# Side-chain preferences of a nanobody designed against antitoxin HicB

The target was antitoxin HicB: MKRRVWEATARQVGKFWYIQIEGVRGSTQGRSVKEIDVMVRDYISIMTETAPDSFDVNMQLLLPDDVAATLKRAGELRDIADTARKEAAAESRRAAKALRASGLTVRDIGAALGVSFQRAHQLVRG

The starting nanobody, numbered sequentially along its chain, was: QVQLVESGGGLVQVGGSLRLSCVVSGSLEDSFMIGWYRQAPGKRREMVADIIPPDRIEYAGSVKGRFTISRDNAKKTSYLQMNNVKPEDTGVYYCRLVQGGNYWGQGTQVTVSS

Predicted starting complex, target first:
């Protein structure tokens, strides 16, 4: 017999996570992610007359709309920074290779680009 | 160390009214859920009404418009006013408190008779 999986959502309201379970009327709450797992299992156990370790709970944490938007923006900015970093490295490699083709030594390329000899060597080979 | 004591259960005629009380002994946190659940013989426990911080109240569809939950924070007491009771309201009524744990009382019997 397969274990029942309960789908639950937790919404933060003030200092508490508010939990609703699909297929079980009513709700419960907890102050932390660790506590809400305990609270949800205890509640389901009583309401369905099953042992609290006889089923699984799939918990989805829902953030307030304004916090979710802020986190989404932070993720977007991180992606932009990563892309910009990759593009800057690509331009540095192109510059280093162009200087090598013009006849500069790797040491002089490092001086011209303001990087170490070791870094200039990496850029020319990449 | 939180204990819940329900009172006010008993025999009530169809269409009648009854008021249940739940007194909380021990420490209450600043924010907690309190509510009423019921269980008829051979049935699973079901939610009747919950007061959800800060001020949301939810009722089971079968009691909405007939039952009213309230609380008196100074007395650490929750009330369930049961009006226009029906035979299907018969069961043991439990008070539940949620504040770092699920706490249940031992229940009070409500029997609706014709």
């Amino acid at each position: 017999m397969k274990r029942r999986v309960w789908e639950a959502t937790a919404r933060q309201v003030g200092k508490f996570w508010y939990i609703q379970i699909e297929g079980v009327r009513g709700s419960t709450q907890g102050r932390s992610v660790k506590e809400i797992d305990v609270m949800v299992r205890d509640y389901i156990s009583i309401m369905t007359e099953t042992a609290p370790d006889s089923f699984d709970v799939n918990m989805q944490l829902l953030l307030p709309d304004d916090v979710a938007a802020t986190l989404k923006r932070a993720g977007e900015l991180r992606d932009i920074a990563d892309t910009a970093r990759k593009e800057a490295a690509a331009e540095s490699r192109r510059a280093a290779k162009a200087l090598r083709a013009s006849g500069l030594t790797v040491r002089d390329i490092g001086a011209a680009l303001g990087v170490s000899f070791q870094r200039a060597h990496q850029l020319v080979r990449g | 160390q939180v204990q819940l004591v329900e009172s006010g259960g008993g025999l009530v005629q169809v269409g009648g009214s009854l008021r249940l009380s739940c007194v909380v002994s021990g420490s209450l946190e600043d924010s907690f859920m309190i509510g009423w659940y019921r269980q008829a013989p051979g049935k699973r426990r079901e939610m009747v009404a919950d007061i959800i911080p800060p001020d949301r109240i939810e009722y089971a569809g079968s009691v909405k418009g007939r039952f009213t939950i309230s609380r008196d924070n100074a007395k650490k007491t929750s009330y369930l006013q049961m009006n226009n009771v029906k035979p299907e309201d018969t069961g043991v009524y439990y008070c539940r408190l949620v504040q770092g744990g699920n706490y249940w009382g031992q229940g009070t019997q409500v029997t609706v008779s014709s």

All structures and binding outcomes described here were computed predictions, and none was measured.

## CDR3 and the neighbouring loops

The first variant changed valine 98 to tyrosine and glycine 101 to serine, both in CDR3, and predicted binding was much weaker. Val98 had only grazed the target's Thr28, Gln29 and Met39, and Gly101 only Met39. The variant could not be placed reliably on HicB, perhaps because the loop had little room for added bulk.

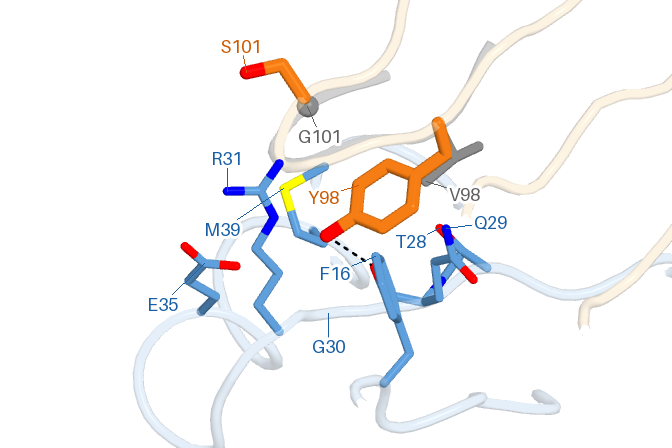
Valine 98 to tyrosine and glycine 101 to serine, with old side chains gray, new ones orange and target residues, including Thr28, Gln29 and Met39, blue. Dashes in these pictures mark polar contacts in a single prediction; only those that persist from model to model count as bonds in the text.

Changing methionine 33 to tryptophan in CDR1 and asparagine 102 to valine in CDR3 had a strongly negative predicted effect. Met33 had rested against target Thr28 and Gln29, while Asn102 had hydrogen-bonded to target Thr28, Asp42 and the Met39 backbone. Valine's side chain cannot form such bonds, but no dependable complex emerged to show which substitution mattered.

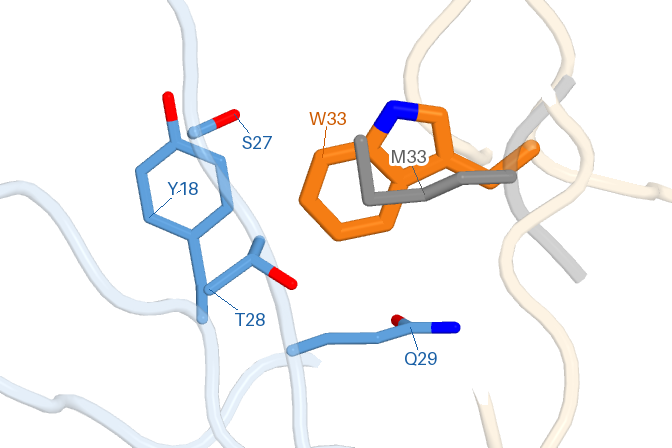
Methionine 33 to tryptophan beside target Tyr18, Ser27, Thr28 and Gln29.

Phenylalanine 32 to isoleucine in CDR1, with tyrosine 59 to arginine in CDR2, was predicted to boost binding. Phe32 had brushed target Gln29, and neither new residue held a steady contact. Elsewhere, binder Met33 gained packing against target Ser27 and binder Pro53 against target Tyr18, while losses included the salt bridge from binder Glu29 to target Arg31. These exchanges did not clearly explain the gain. The variant became the current lead, carrying both substitutions forward.

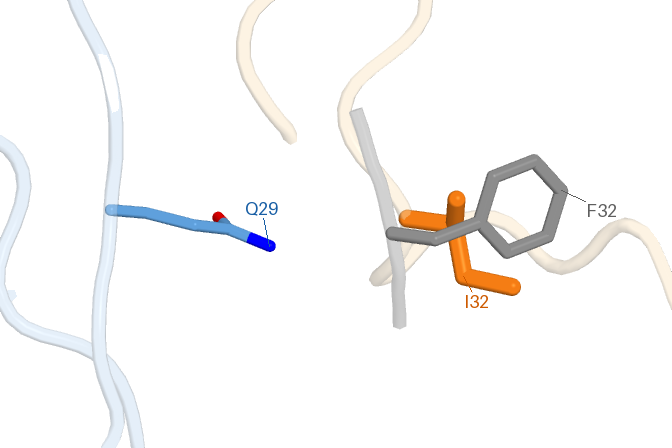
Phenylalanine 32 to isoleucine near target Gln29.

Predicted binding became much weaker with isoleucine 52 to phenylalanine in CDR2 and valine 98 to leucine. Both larger residues reached further, Phe52 adding target Ser27 and Leu98 adding target Thr28 and Met39. However, position 98 lost the backbone hydrogen bond it made to target Gln29 in the current lead, and binder Asn102 lost its bond to Thr28. Extra packing apparently did not compensate.

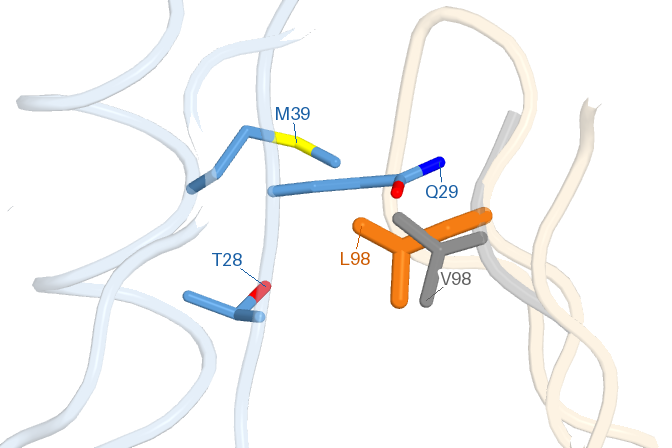
Valine 98 to leucine beside target Thr28, Gln29 and Met39.

Proline 53 to phenylalanine in CDR2, combined with arginine 96 to threonine and glycine 101 to leucine in CDR3, was predicted to diminish binding sharply. Pro53 had lain against target Tyr18, and Arg96 had reached both Tyr43 and the Ser27 backbone of HicB. Threonine was probably too short to do the same, although the model gave no trustworthy arrangement to inspect.

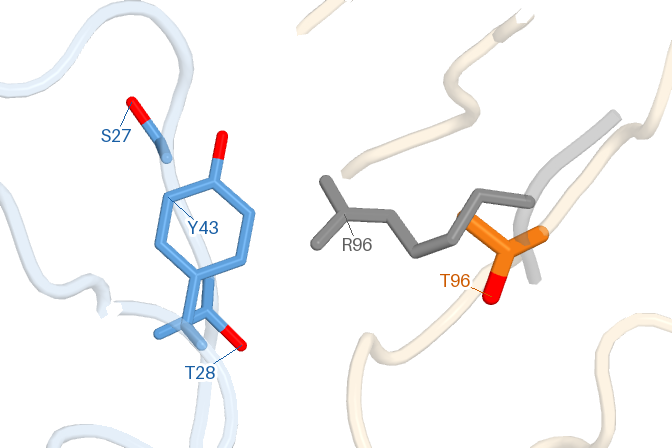
Arginine 96 to threonine near target Ser27, Thr28 and Tyr43.

## CDR1 and the target segment from Ser27 to Arg31

The predicted effect was positive for serine 31 to threonine and methionine 33 to tyrosine in CDR1, together with glycine 100 to asparagine in CDR3. Met33 had simply packed against target Ser27 and Thr28. Tyr33 lay against target Tyr18, Thr28 and Gln29, and hydrogen-bonded to the Ser27 side chain and the backbones of Ser27 and Thr28. Binder Glu29 also gained a salt bridge to target Lys15, and the backbone of binder Gln99 a bond to target Gln29.

A ring bearing a hydroxyl suits a surface offering both packing and exposed polar groups. As Thr31 and Asn100 made little or no contact, tyrosine was the likeliest contributor, though it was not tested alone. All three substitutions entered the current lead.

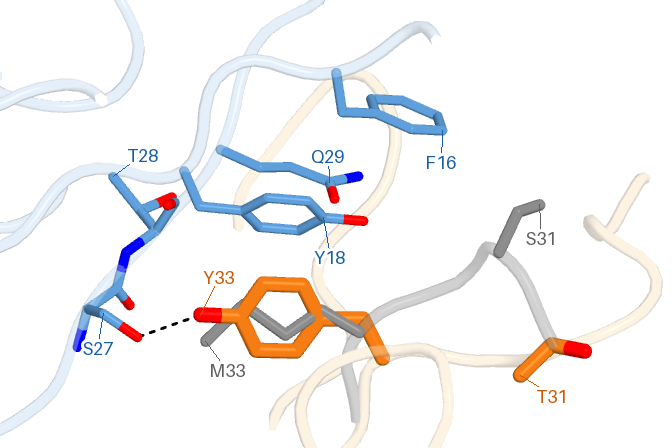
Methionine 33 to tyrosine and serine 31 to threonine, with target Phe16, Tyr18, Ser27, Thr28 and Gln29.

Within CDR3, valine 98 to threonine, asparagine 100 to methionine and glycine 101 to isoleucine made predicted binding far weaker. Val98 had packed against target Thr28 and Gln29, whereas the other two had only skimmed the surface around target Met39. No convincing complex formed, possibly owing to polarity at position 98 or the loss of a small, flexible glycine.

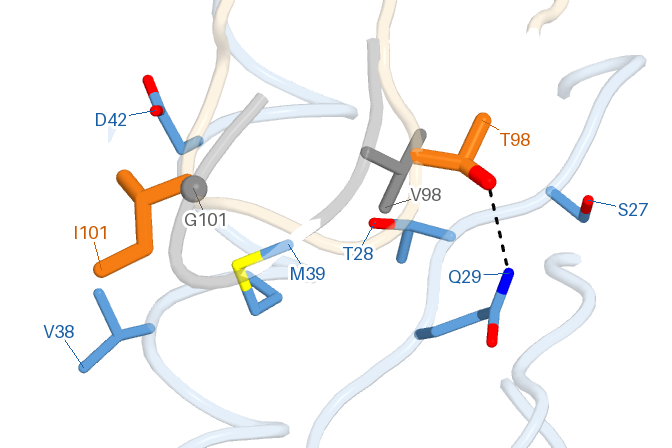
Valine 98 to threonine and glycine 101 to isoleucine near target Thr28, Gln29, Met39 and Asp42.

Glutamate 29 to aspartate in CDR1, arginine 56 to tyrosine in CDR2 and asparagine 100 to leucine were together predicted to diminish binding. Glu29 had formed salt bridges with target Lys15 and Arg31 and leaned on target Phe16. Asp29 kept only a faint touch on Phe16, while the other two positions remained peripheral. Aspartate has the same charge but is one carbon shorter, suggesting that reach mattered.

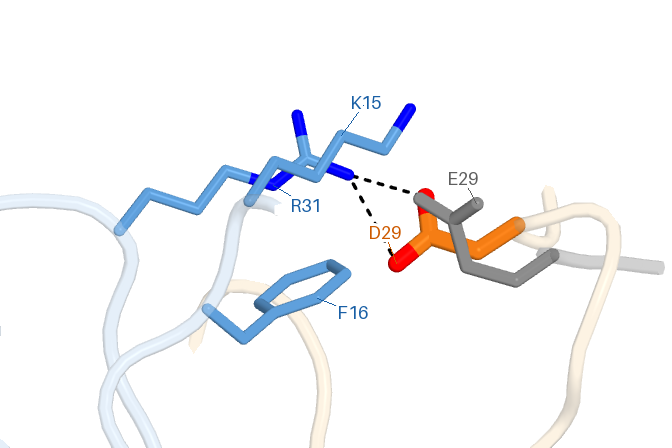
Glutamate 29 to aspartate beside target Lys15, Phe16 and Arg31.

With tyrosine 33 to threonine and arginine 59 to histidine, predicted binding was weaker. Thr33 hydrogen-bonded to target Gln29 but gave up the ring's packing and the bonds to target Ser27 and Thr28. His59 made no lasting contact. New interactions from binder Thr31 to target Phe16, Tyr18 and Gln29 seemingly fell short of replacing these.

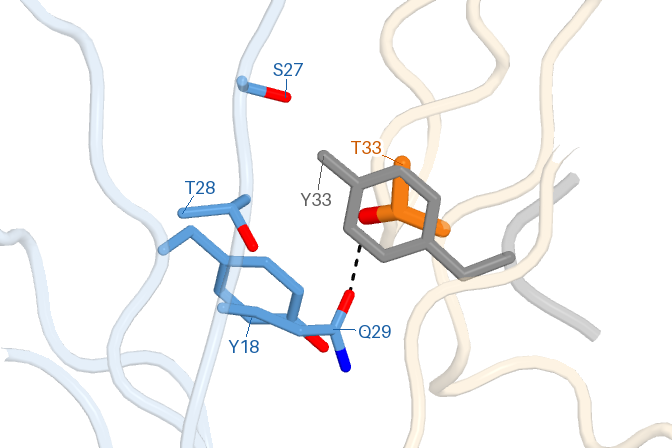
Tyrosine 33 to threonine facing target Tyr18, Ser27, Thr28 and Gln29.

## CDR1 and CDR2 around target Tyr18 and Gly26

A strongly negative predicted effect followed tyrosine 33 to valine, aspartate 50 to serine in CDR2 and valine 98 to leucine. Asp50 had lightly touched target Gly26 and Ser27, while Tyr33 and Val98 had both gripped target Thr28 and Gln29. Disturbing that segment's two partners at once may explain why the variant found no well-defined position.

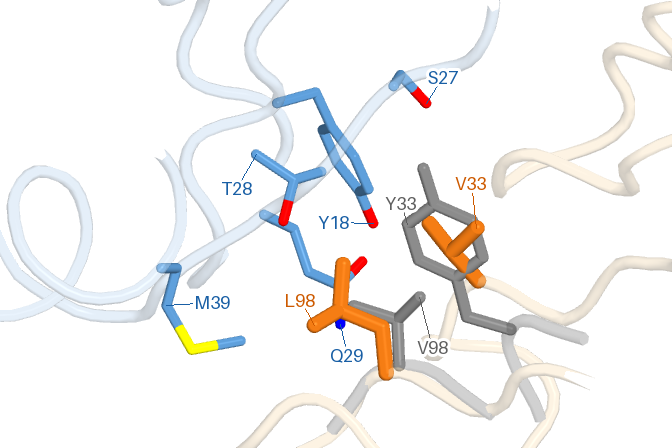
Tyrosine 33 to valine and valine 98 to leucine near target Tyr18, Thr28, Gln29 and Met39.

Returning tyrosine 33 to methionine, alongside isoleucine 52 to tyrosine and arginine 59 to glutamate, weakened predicted binding. Met33 packed along target Ser27, Thr28 and Gln29 without hydrogen bonds, consistent with a role for tyrosine's hydroxyl. Tyr52 met target Tyr18 as isoleucine had, Glu59 made no stable contact, and binder Glu58 lost its hydrogen bond to target Gln20.

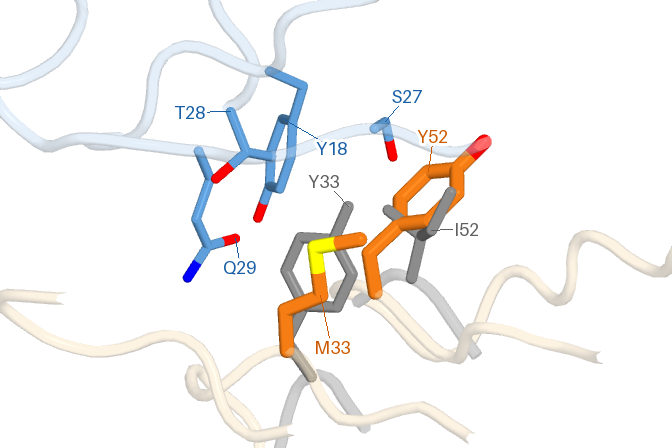
Tyrosine 33 to methionine and isoleucine 52 to tyrosine, with target Tyr18, Ser27, Thr28 and Gln29.

Tyrosine 33 to asparagine, aspartate 50 to leucine and asparagine 102 to methionine were predicted to diminish binding greatly. The variant removed the ring lying against target Tyr18 and the amide bonded to target Thr28, Met39 and Asp42. Either loss could have been costly, but its placement was too uncertain for new contacts to be read.

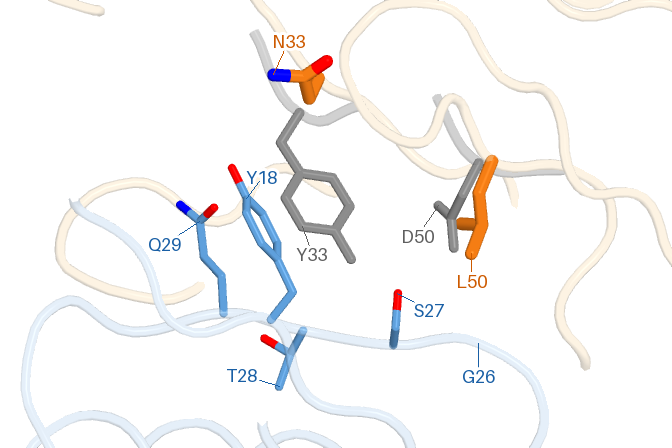
Tyrosine 33 to asparagine and aspartate 50 to leucine, laid onto the earlier design's pose near target Tyr18, Gly26 and Ser27.

## The polar contacts of the three loops

Predicted binding was far weaker after glutamate 29 to tyrosine, tyrosine 33 to histidine and asparagine 102 to leucine. Tyr29 lay against target Phe16 and Arg31 without salt bridges, and Leu102 against target Met39, Asp42 and Tyr43 without hydrogen bonds. His33 bonded to the side chains of target Ser27 and Gln29 but not to the target backbone. Packing appeared to be a poor replacement for these polar interactions.

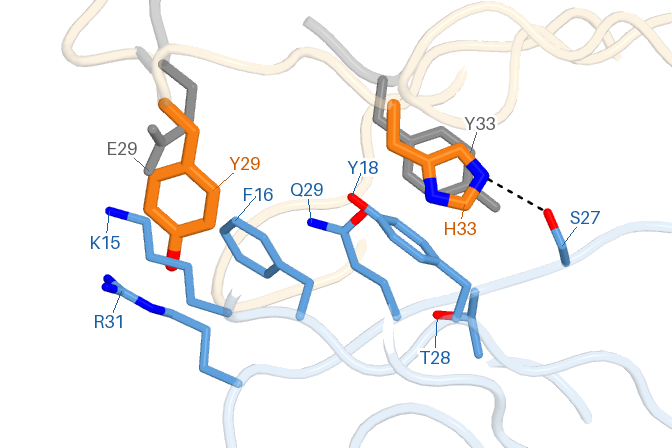
Tyrosine 33 to histidine and glutamate 29 to tyrosine near target Lys15, Phe16, Ser27, Gln29 and Arg31.

Shortening glutamate 29 to aspartate and, in CDR2, glutamate 58 to aspartate and arginine 59 to asparagine had a negative predicted effect. Asp29 lost the salt bridges and Asp58 the bond to target Gln20, again suggesting insufficient reach. Asn59 still grazed target Arg25. Although unchanged, binder Tyr33 also lost its hold on target Tyr18 and Ser27.

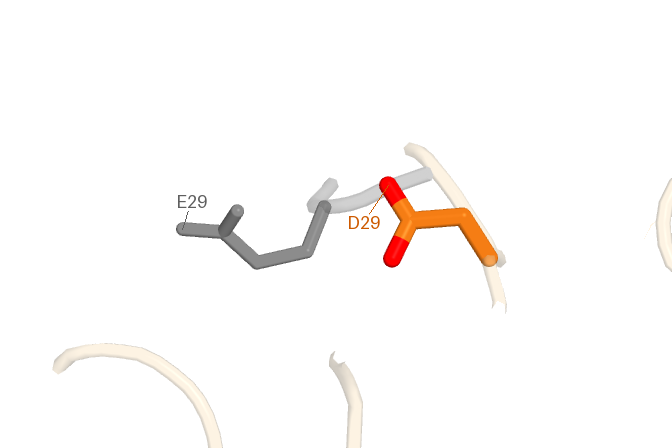
Glutamate 29 to aspartate, with the old binder laid onto the new pose and no target residue close enough to draw.

Pairing tyrosine 33 to histidine with glutamate 58 to leucine was predicted to diminish binding severely. His33 retained broad packing and bonded to target Ser27 and Gln29, but again missed the target backbone. Leu58 exchanged the bond to target Gln20 for packing against target Gly26. Binder Asp50 gained bonds to Ser27, while binder Asn102 lost those to target Thr28 and Met39. Where the hydrogen bonds formed may have mattered more than their abundance.

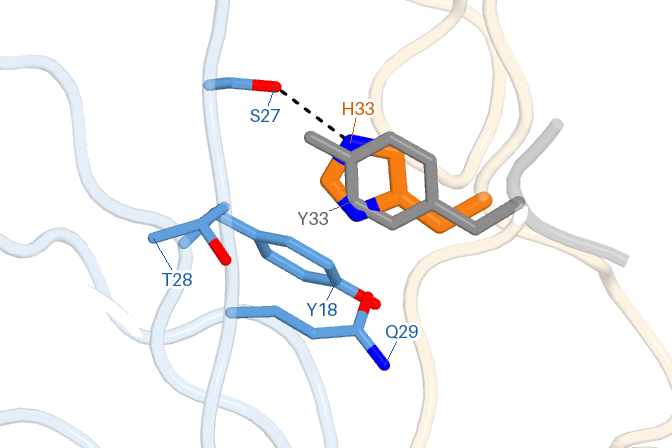
Tyrosine 33 to histidine beside target Tyr18, Ser27, Thr28 and Gln29.

The combination of glutamate 29 to aspartate, tyrosine 33 to histidine and asparagine 102 to arginine gave much weaker predicted binding. Arginine might in principle have paired with target Asp42, a partner of Asn102, but no credible complex was obtained. All three substitutions altered polar anchors, so their effects could not be separated.

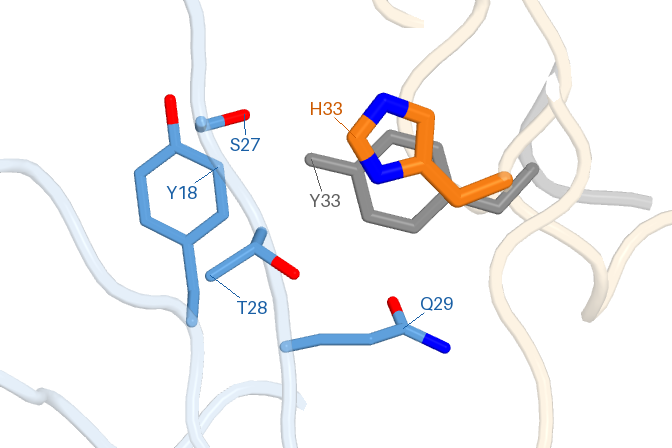
Tyrosine 33 to histidine, shown with target Tyr18, Ser27, Thr28 and Gln29.

For proline 53 to tyrosine, with glutamine 99 to serine and asparagine 100 to phenylalanine in CDR3, the predicted effect was strongly negative. Tyr53 met target Val13 instead of Tyr18, Phe100 lay against target Arg31, and Ser99 preserved its backbone bond to target Gln29. Binder Glu29 lost its bridge to target Lys15, and binder Tyr33 its contacts with target Tyr18 and the Ser27 backbone. The new rings may have shifted CDR1 indirectly.

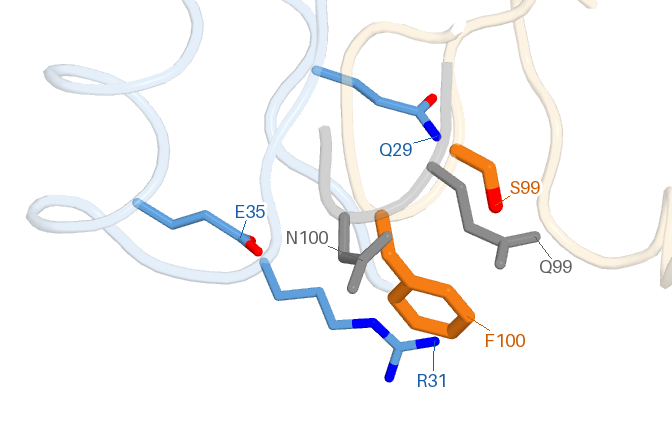
Asparagine 100 to phenylalanine and glutamine 99 to serine near target Gln29, Arg31 and Glu35.

Glutamate 29 to methionine, tyrosine 33 to histidine and aspartate 50 to glycine left predicted binding far weaker. Methionine offered no charge for target Lys15 and Arg31, and histidine had not reproduced tyrosine's bonds to the target backbone in earlier variants. These explanations remained tentative because the binding mode was unresolved.

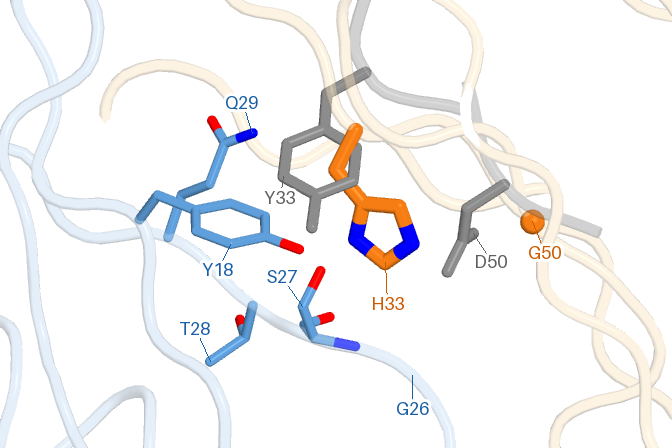
Tyrosine 33 to histidine and aspartate 50 to glycine near target Tyr18, Gly26, Ser27 and Thr28.

Glutamate 29 to tryptophan, aspartate 50 to threonine and arginine 56 to leucine were predicted to diminish binding. Trp29 packed against target Phe16 and Arg31 but could form no salt bridges, and Thr50 and Leu56 lost their predecessors' marginal contacts. Hydrogen bonds from binder Arg44 to target Thr48 and from binder Gln99 to target Gln29 also disappeared. The basic patch seemed better served by glutamate than by a ring.

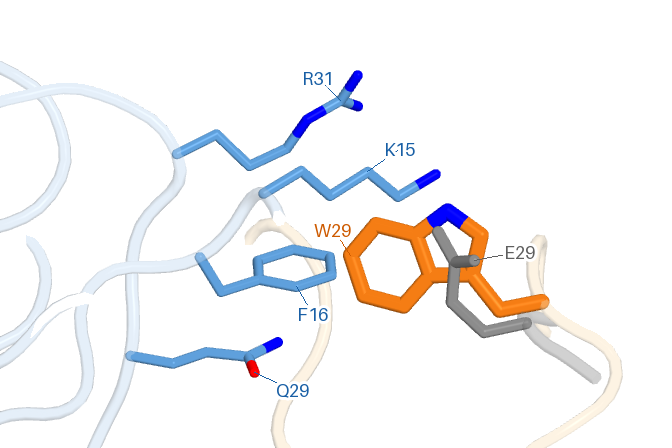
Glutamate 29 to tryptophan beside target Lys15, Phe16, Gln29 and Arg31.

## The interface as a whole

The best design was the sixth variant, which carried serine 31 to threonine, phenylalanine 32 to isoleucine, methionine 33 to tyrosine, tyrosine 59 to arginine and glycine 100 to asparagine. Its predicted binding was much stronger than that of the starting nanobody, and its interface was modelled with moderate confidence.

Its sequence was: QVQLVESGGGLVQVGGSLRLSCVVSGSLEDTIYIGWYRQAPGKRREMVADIIPPDRIERAGSVKGRFTISRDNAKKTSYLQMNNVKPEDTGVYYCRLVQNGNYWGQGTQVTVSS

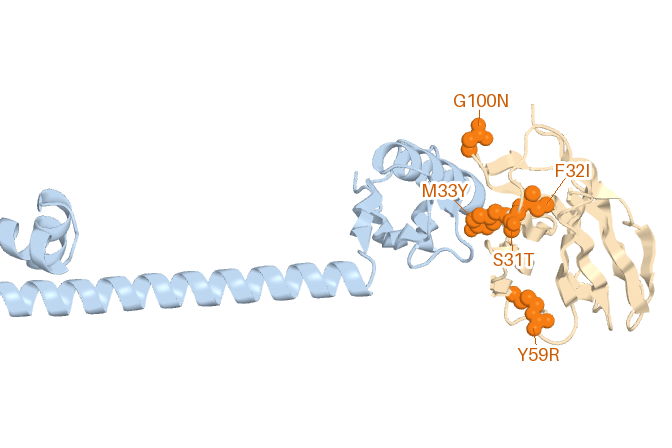
The final complex, with the target pale blue, the binder pale orange and side chains that differ from the start as orange spheres.

Because substitutions always came in groups, the preferences at individual positions remained inferences. The predictions favored a binder centred on target Ser27, Thr28 and Gln29. On the binder, this meant tyrosine at 33 for packing and bonds to the target backbone, a long arginine at 96, a compact valine at 98, and asparagine at 102 to link target Thr28 with the helix bearing Met39 and Asp42.

Around that centre, they favored the reach of glutamate at binder position 29, facing target Lys15 and Arg31, and at 58, facing target Gln20. The binder's nonpolar Ile52 and Pro53 covered target Tyr18. Its framework residues Tyr37, Gln39, Arg44, Arg45 and Trp104 met the target between Tyr43 and Glu49, but were never varied.

The changes to avoid, on these predictions, were shortening or neutralizing those glutamates, replacing binder Tyr33 or Asn102, placing aromatic rings at 52 or 53, and enlarging Val98 or Gly101. Added packing was disfavored whenever it cost the central hydrogen bonds or the salt bridges of the best design.